Notes on a minibinder for a DUF4878 protein

A leucine in one of the target's strands lies at the middle of this site, offering its backbone to a binder strand and its side chain to a binder helix. The target is a DUF4878 domain-containing protein from Flavobacterium, possibly a single domain of it, and the binder has 72 residues. Every structure and every shift in binding described here is computed, and none is measured.

Target sequence: MKKNYILILVFFILTLNSCSNSPQIKAESAVKDYLQENLNNPDSYCPISFSKVKTFSSGTNTSYSITHVYSLLNSDKDRVKMTVSFLLNTDFTLQEVELITINGDYGLM

Starting binder sequence: MRFFLKGENVRIKILFLKKQPSPQELIKLYKKFAKEAEEEGATGNSGLRLDLGKKDKKGNPLYEVRFAWEVN

This is the structural model for those sequences.
Amino acid sequence: MKKNYILILVFFILTLNSCSNSPQIKAESAVKDYLQENLNNPDSYCPISFSKVKTFSSGTNTSYSITHVYSLLNSDKDRVKMTVSFLLNTDFTLQEVELITINGDYGLM
Amino acid sequence: MRFFLKGENVRIKILFLKKQPSPQELIKLYKKFAKEAEEEGATGNSGLRLDLGKKDKKGNPLYEVRFAWEVN
């Protein structure tokens, strides 16, 4: 590889996504990319599990849903365990994020 | 200002943002809205959703946060 390390890293990530055609791998990668790109402290992100991807079709459009369990440091520097559902467009861009639980808590905290 | 859709036992608060909130900001919004809902008489479950697919009238991204909660 003759490119700088930043270009090699980005290319490697994109190549992994491109080498997999399964909706499961693409959905997992999209969620991880979202979290890495949008967390204030991405080094605190620890993936725990992914659900099986669910596929929904309406006309010519396909949507994907996947639930991810992970931990991160919140703004108070406490580690919290998140269960979050992600809805993805046909091209695996994010459409919706739904917080299900924080540290297993659901509903009014 | 938002129009709050009122169901029989469900209230909804909607917030539109021009900048995409981080996952940590979503946690903060959830806690803030959950506390506000408790003060308004919430008696059950609540939930927060971020919609990433909306646009304003000029075609710029518009990030919609919906918080819904149950009341008696």

That leucine is the target's Leu99. At the start, the binder's second strand and the loop after it pair with target Leu99, Val97 and Gln95, while its first helix lies across a mostly hydrophobic surface. Each design is made from the incumbent, the best so far, and compared with it. Changed residues are always the binder's.

The first design changes Ile27 to Ala, Leu48 to Tyr and Leu52 to Met. By the model it is much less likely to bind, and it cannot be placed reliably. Helix residue Ile27 had rested against target Met82 and Ile102, while Leu48 and Leu52 made backbone bonds to target Leu99 and Gln95. Any of the three could be responsible.

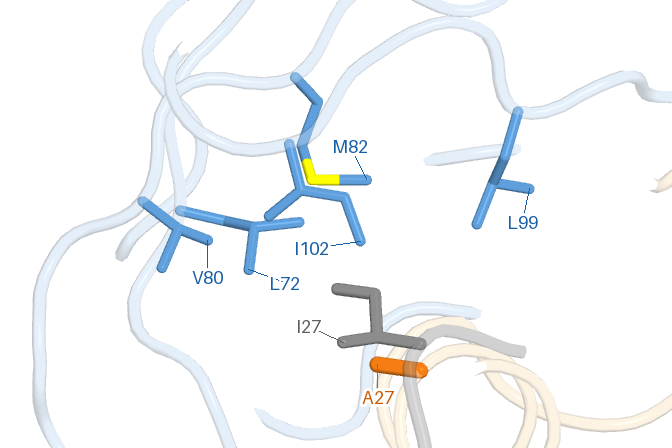
Ile27 to Ala, overlaid on the earlier pose near target Met82, Leu99 and Ile102, with the old side chain gray, the new one orange and target residues blue. The close-ups each come from a single predicted structure, whose polar contacts are dashed; the discussion ignores those that don't recur across predictions.

Gln20 to Glu with Leu52 to Ala also leaves the binder much less likely to bind, with no dependable pose. Loop residue Gln20 only grazed target Tyr34 and Asn38, whereas Leu52 sat against target Leu94 and Gln95. Alanine may cover too little there, though the new charge could also matter.

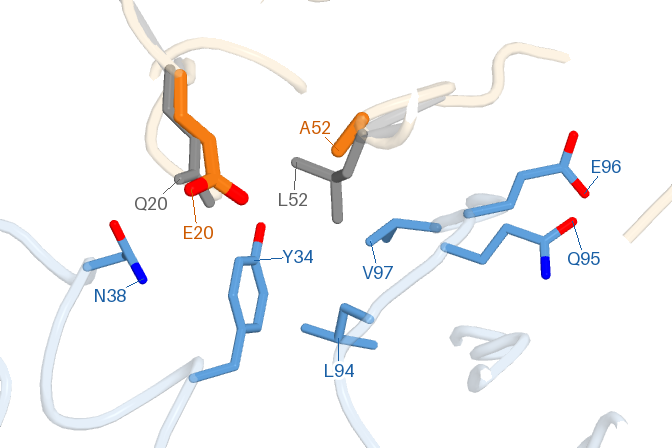
Leu52 to Ala and Gln20 to Glu, overlaid on the earlier pose, with target Tyr34, Asn38, Leu94 and Gln95.

Gln20 to Lys, alone, makes binding more likely by the model and gives a new incumbent. Lysine brushes target Tyr34 and Asn38 just as glutamine did, so the contacts do not explain the gain.

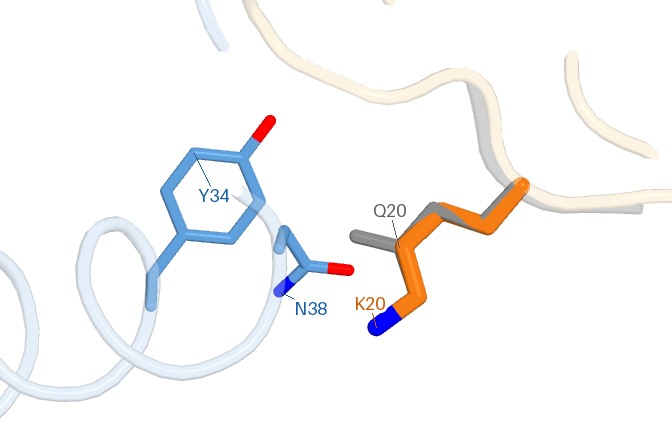
Gln20 to Lys beside target Tyr34 and Asn38.

With Leu26 to Glu and Ala34 to Gly, both in the helix, the model finds binding much less likely and settles on no pose. Leu26 had leaned on target Leu99, and Ala34 was just within reach of target Leu108. A carboxylate is costly to bury against leucine, and glycine tends to loosen helices, so either could hurt.

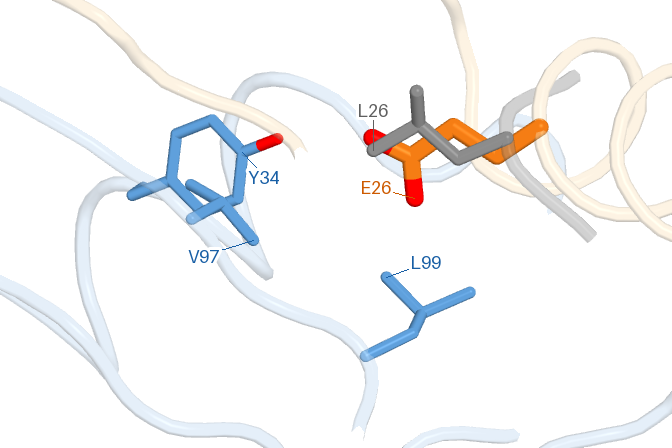
Leu26 to Glu, overlaid on the earlier pose, with target Tyr34, Val97 and Leu99.

Ala34 to Val is about as likely to bind as the incumbent, by the model, and is not kept. A faint contact with target Leu108 gives way to one with Met109, and binder Leu48 settles against target Leu99. The position seems to accept extra bulk without profiting from it.

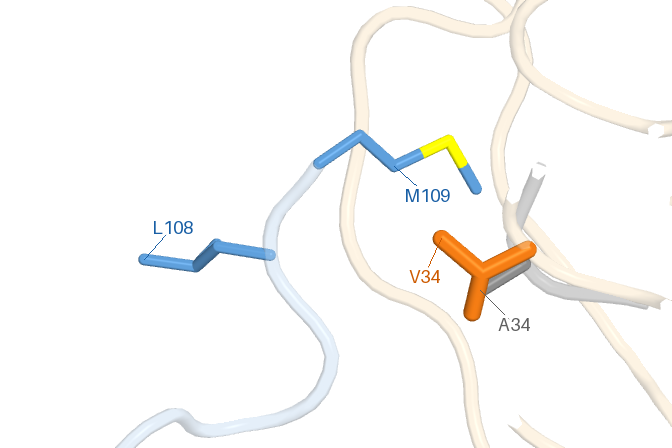
Ala34 to Val near target Leu108 and Met109.

Next come Met1 to Phe, Pro23 to Phe and Leu48 to Tyr. The model rates this design much less likely to bind and cannot dock it with confidence. Met1 was marginal, but Pro23, early in the helix, nestled among target Tyr34, Asn38 and Leu39. Phenylalanine may be too large there, although the strand change clouds that reading.

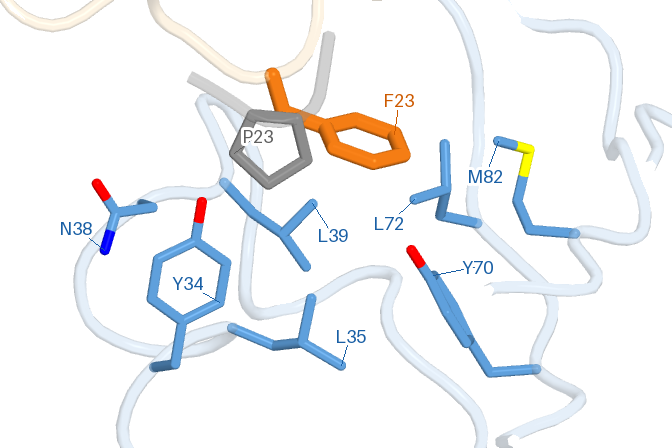
Pro23 to Phe among target Tyr34, Leu35, Asn38 and Leu39.

Lys20 to Pro and Arg49 to Tyr together make predicted binding much less likely, and the pose becomes uncertain. Lys20 skimmed the target, while strand residue Arg49 lay against target Glu96 and Glu98. Tyrosine removes a positive charge beside these acids and proline constrains the loop, and this design cannot separate the two effects.

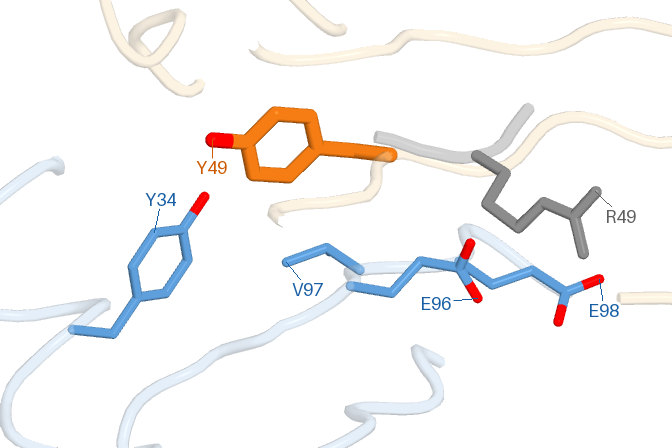
Arg49 to Tyr, overlaid on the earlier pose, with target Glu96, Val97 and Glu98.

A design with Arg2 to Phe, Pro21 to Asp and Gln24 to Glu is much less likely to bind, by the model, and has no trustworthy pose. Loop residues Arg2 and Pro21 hardly met the target, though proline may shape the approach to the helix. Helix residue Gln24 had hydrogen bonded to target Asn41 and the backbone of Asn40. The cause is unresolved.

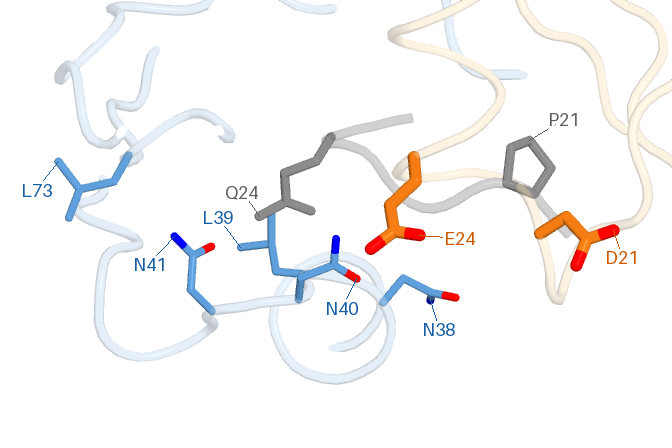
Gln24 to Glu and Pro21 to Asp, overlaid on the earlier pose, with target Asn38, Leu39, Asn40 and Asn41.

Phe3 to Tyr, Gly47 to Tyr and Arg66 to Lys yield a design the model considers more likely to bind, and all three enter the incumbent. Gly47, in the pairing strand, was barely in contact with target Leu99, and its replacement lays a ring against target Glu98. In the helix, Tyr30 gains a hydrogen bond to the backbone of target Ile100, and Lys31 meets target Ile102. Neither Tyr3 nor Lys66 holds a lasting contact, so Tyr47 is the plausible contributor, though it is not isolated.

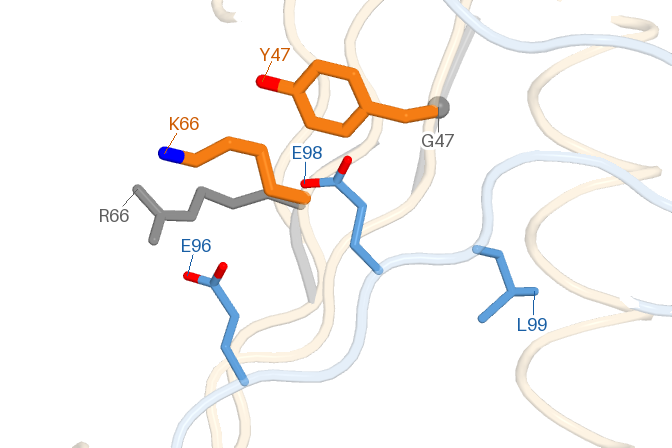
Gly47 to Tyr and Arg66 to Lys, with target Glu96, Glu98 and Leu99.

Arg49 to Tyr, now alone, is much less likely to bind by the model, which no longer finds a reliable pose. In the incumbent, this arginine forms salt bridges with target Glu96 and Glu98. A neutral, rigid ring apparently suits the space between these acids poorly.

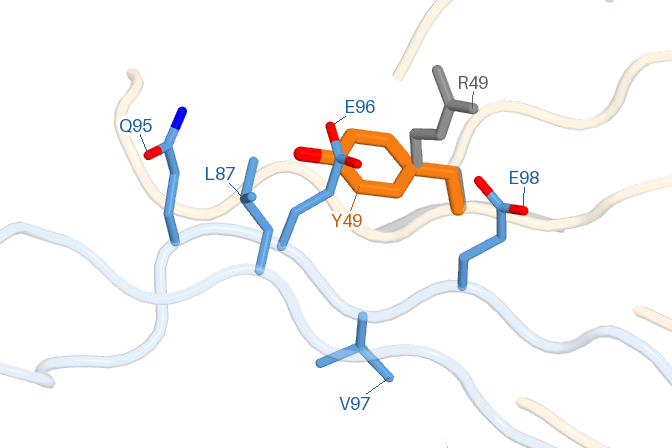
Arg49 to Tyr, overlaid on the earlier pose, with target Gln95, Glu96, Val97 and Glu98.

After Asn45 to Asp and Tyr47 to His, binding is less likely by the model. Loop residue 45 loses its light touch on target Tyr106 and Met109, and His47 hydrogen bonds to target Glu98 where tyrosine lay against it. The recent Tyr30 and Lys31 contacts vanish, as does the salt bridge from Arg49 to target Glu96. The new bond does not seem to repay these losses.

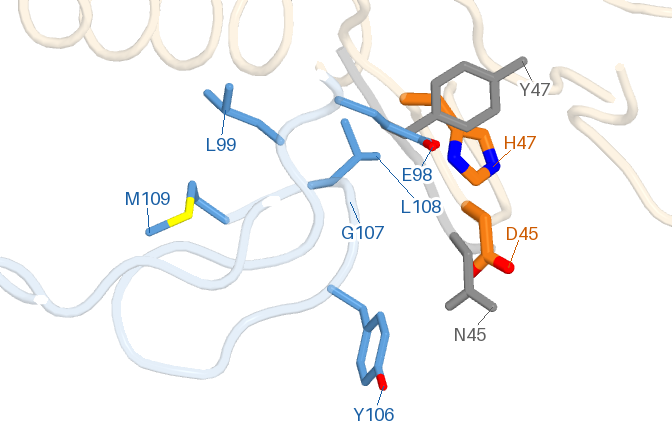
Tyr47 to His and Asn45 to Asp, with target Glu98, Tyr106 and Met109.

Leu48 to Tyr by itself makes the binder much less likely to bind, and the model cannot position it. Leu48 pairs through its backbone with target Leu99. Tyrosine has the same backbone groups, so its larger side chain probably crowds the interface or disturbs the binder's fold. This change could suffice to explain both earlier designs that contain it.

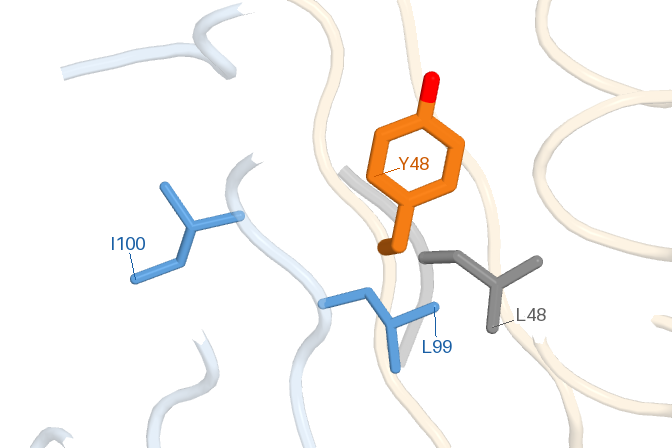
Leu48 to Tyr, overlaid on the earlier pose, with target Leu99 and Ile100.

For Phe4 to Tyr, Lys28 to Leu and Leu52 to Lys, the prediction is a design much less likely to bind, without a settled pose. Phe4 had no steady partner, and helix residue Lys28 only grazed target Ser75. Suspicion falls on the charge replacing Leu52 beside target Leu94, but position 52 has changed only in company.

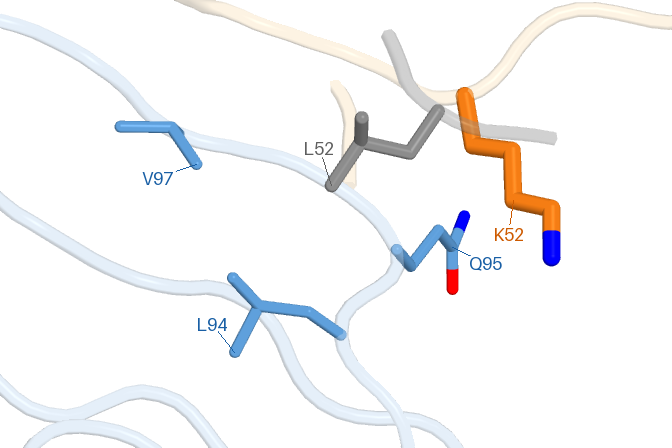
Leu52 to Lys, overlaid on the earlier pose, with target Leu94, Gln95 and Val97.

Arg2 to His with Gln24 to Glu is more likely to bind, by the model, and becomes the incumbent. Position 2 has no steady contact before or after. Glu24 stays against target Leu39 and Asn40, and bonds to the backbone of Asn41 as well as Asn40, a natural role for a carboxylate facing backbone amides. Binder Ser22 gains a hydrogen bond to target Asn40, and Pro23 reaches target Leu35. Glu24 is the likelier contributor, which suggests that its earlier companions, Phe2 and Asp21, held the trouble.

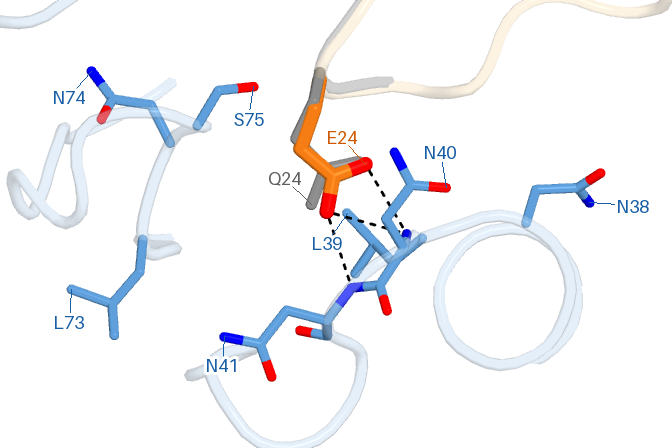
Gln24 to Glu beside target Leu39, Asn40 and Asn41.

Met1 to Asn and Ala34 to Ile leave the modelled likelihood of binding essentially unchanged, and the incumbent stays. Position 1 still skims target Glu98. Ala34 had come to rest on target Gly107 and Leu108, but isoleucine keeps neither contact, and binder Ser46 loses its bond to the Gly107 backbone. These losses appear to cost little.

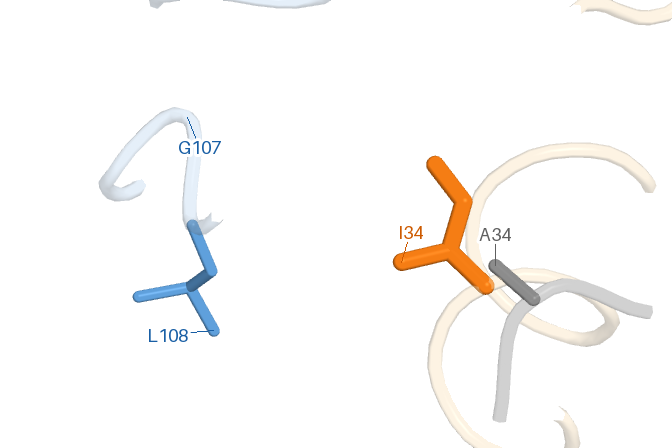
Ala34 to Ile near target Gly107 and Leu108.

Arg49 to Lys is neither more nor less likely to bind, by the model, and is not adopted. Lysine lies against target Glu96 and Glu98 without the salt bridges, while binder Ala34 and Asn45 slip from target Gly107 and Tyr106. A flexible, positive side chain may be enough here.

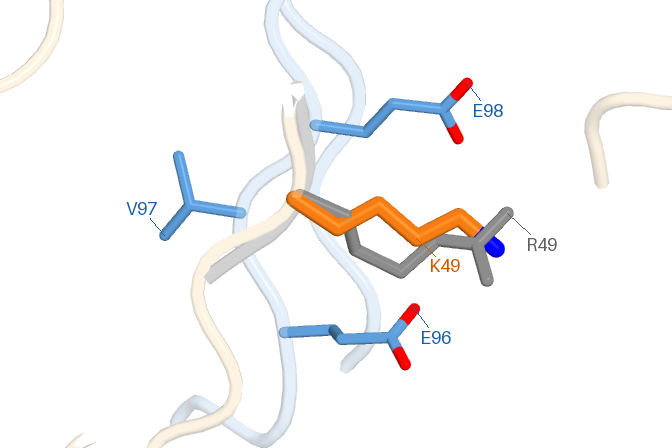
Arg49 to Lys beside target Glu96 and Glu98.

The model judges Tyr3 to Arg, Ala42 to Tyr and Arg49 to Leu less likely to bind. Leu49 touches both target glutamates but cannot offset their charge. Arg3 picks up a salt bridge to target Glu98, Tyr47 leaves that residue, and loop position 42 loses its slight contact with target Leu108. The pose survives, unlike with Tyr49, hinting that shape matters at 49 alongside charge.

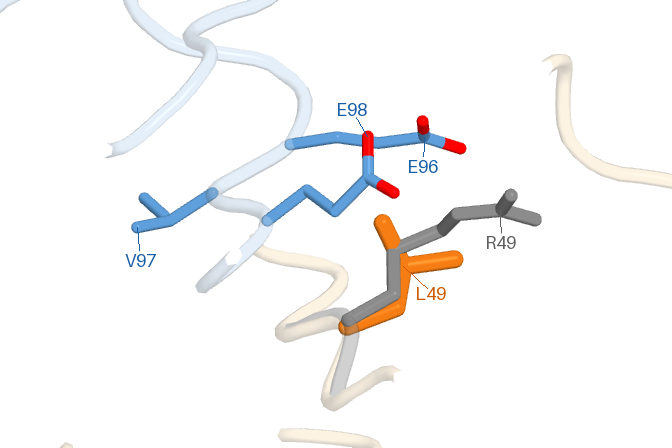
Arg49 to Leu beside target Glu96 and Glu98.

Combining Tyr3 to Lys, Ala34 to Glu and Leu50 to Thr makes binding much less likely by the model, with no credible pose. Tyr3 had no regular partner, Ala34 faced target Gly107 and Leu108, and strand residue Leu50 paired with target Val97. Both latter changes bring polar groups to nonpolar surroundings, and either might be responsible.

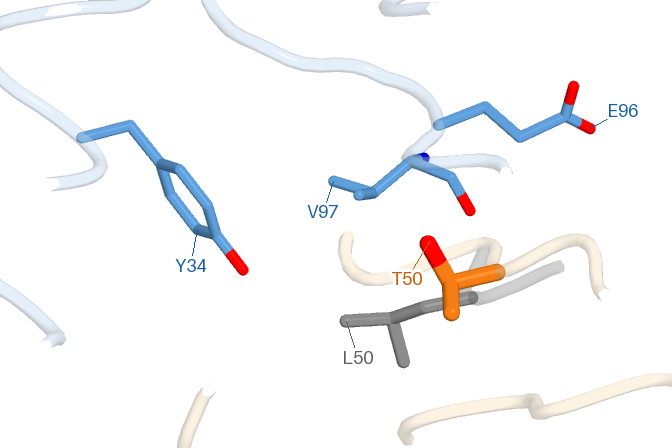
Leu50 to Thr, overlaid on the earlier pose, with target Tyr34, Glu96 and Val97.

Glu24 to Ala with Asp51 to Arg is much less likely to bind, by the model, and its placement is uncertain. Strand residue Asp51 sat near the like charge of target Glu96, so arginine might be expected to help. Alanine, however, cannot make Glu24's bonds to the backbone of target Asn40 and Asn41. That loss is the simpler explanation, though Arg51 is untested alone.

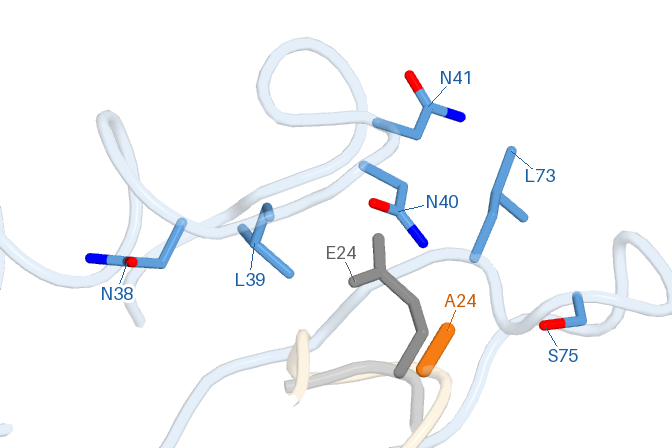
Glu24 to Ala, overlaid on the earlier pose, with target Leu39, Asn40 and Asn41.

The best design overall carries Arg2 to His, Phe3 to Tyr, Gln20 to Lys, Gln24 to Glu, Gly47 to Tyr and Arg66 to Lys. By the model it is much more likely to bind than the start, and its interface is confidently predicted, with Lys20 now hydrogen bonded to target Asn38.

Final binder sequence: MHYFLKGENVRIKILFLKKKPSPEELIKLYKKFAKEAEEEGATGNSYLRLDLGKKDKKGNPLYEVKFAWEVN

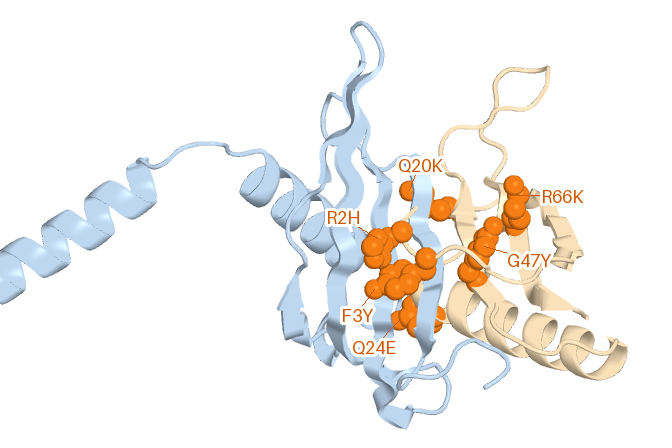
The whole final complex, with the target pale blue, the binder pale orange and side chains that differ from the start as orange spheres.

The predictions favor a binder that pairs through positions 48, 50 and 52 with the backbone of target Leu99, Val97 and Gln95. Leucine serves at all three, with the clearest evidence at 48. Facing target Glu96 and Glu98, they favor arginine or lysine at 49, with tyrosine alongside at 47. In the helix, the favored design sets Pro23, Leu26, Ile27 and Tyr30 against the hydrophobic surface that includes target Leu39, Met82, Leu99 and Ile102. Lys20, Ser22 and Glu24 supply hydrogen bonds to target Asn38, Asn40 and Asn41.

The predictions argue most firmly against tyrosine at 48 or 49, and extra bulk at 34 brings no gain. On weaker evidence from combined changes, they also discourage enlarging Pro23, trimming positions 24, 27 or 52 to alanine, and placing charged or polar side chains at 26, 34, 50 or 52.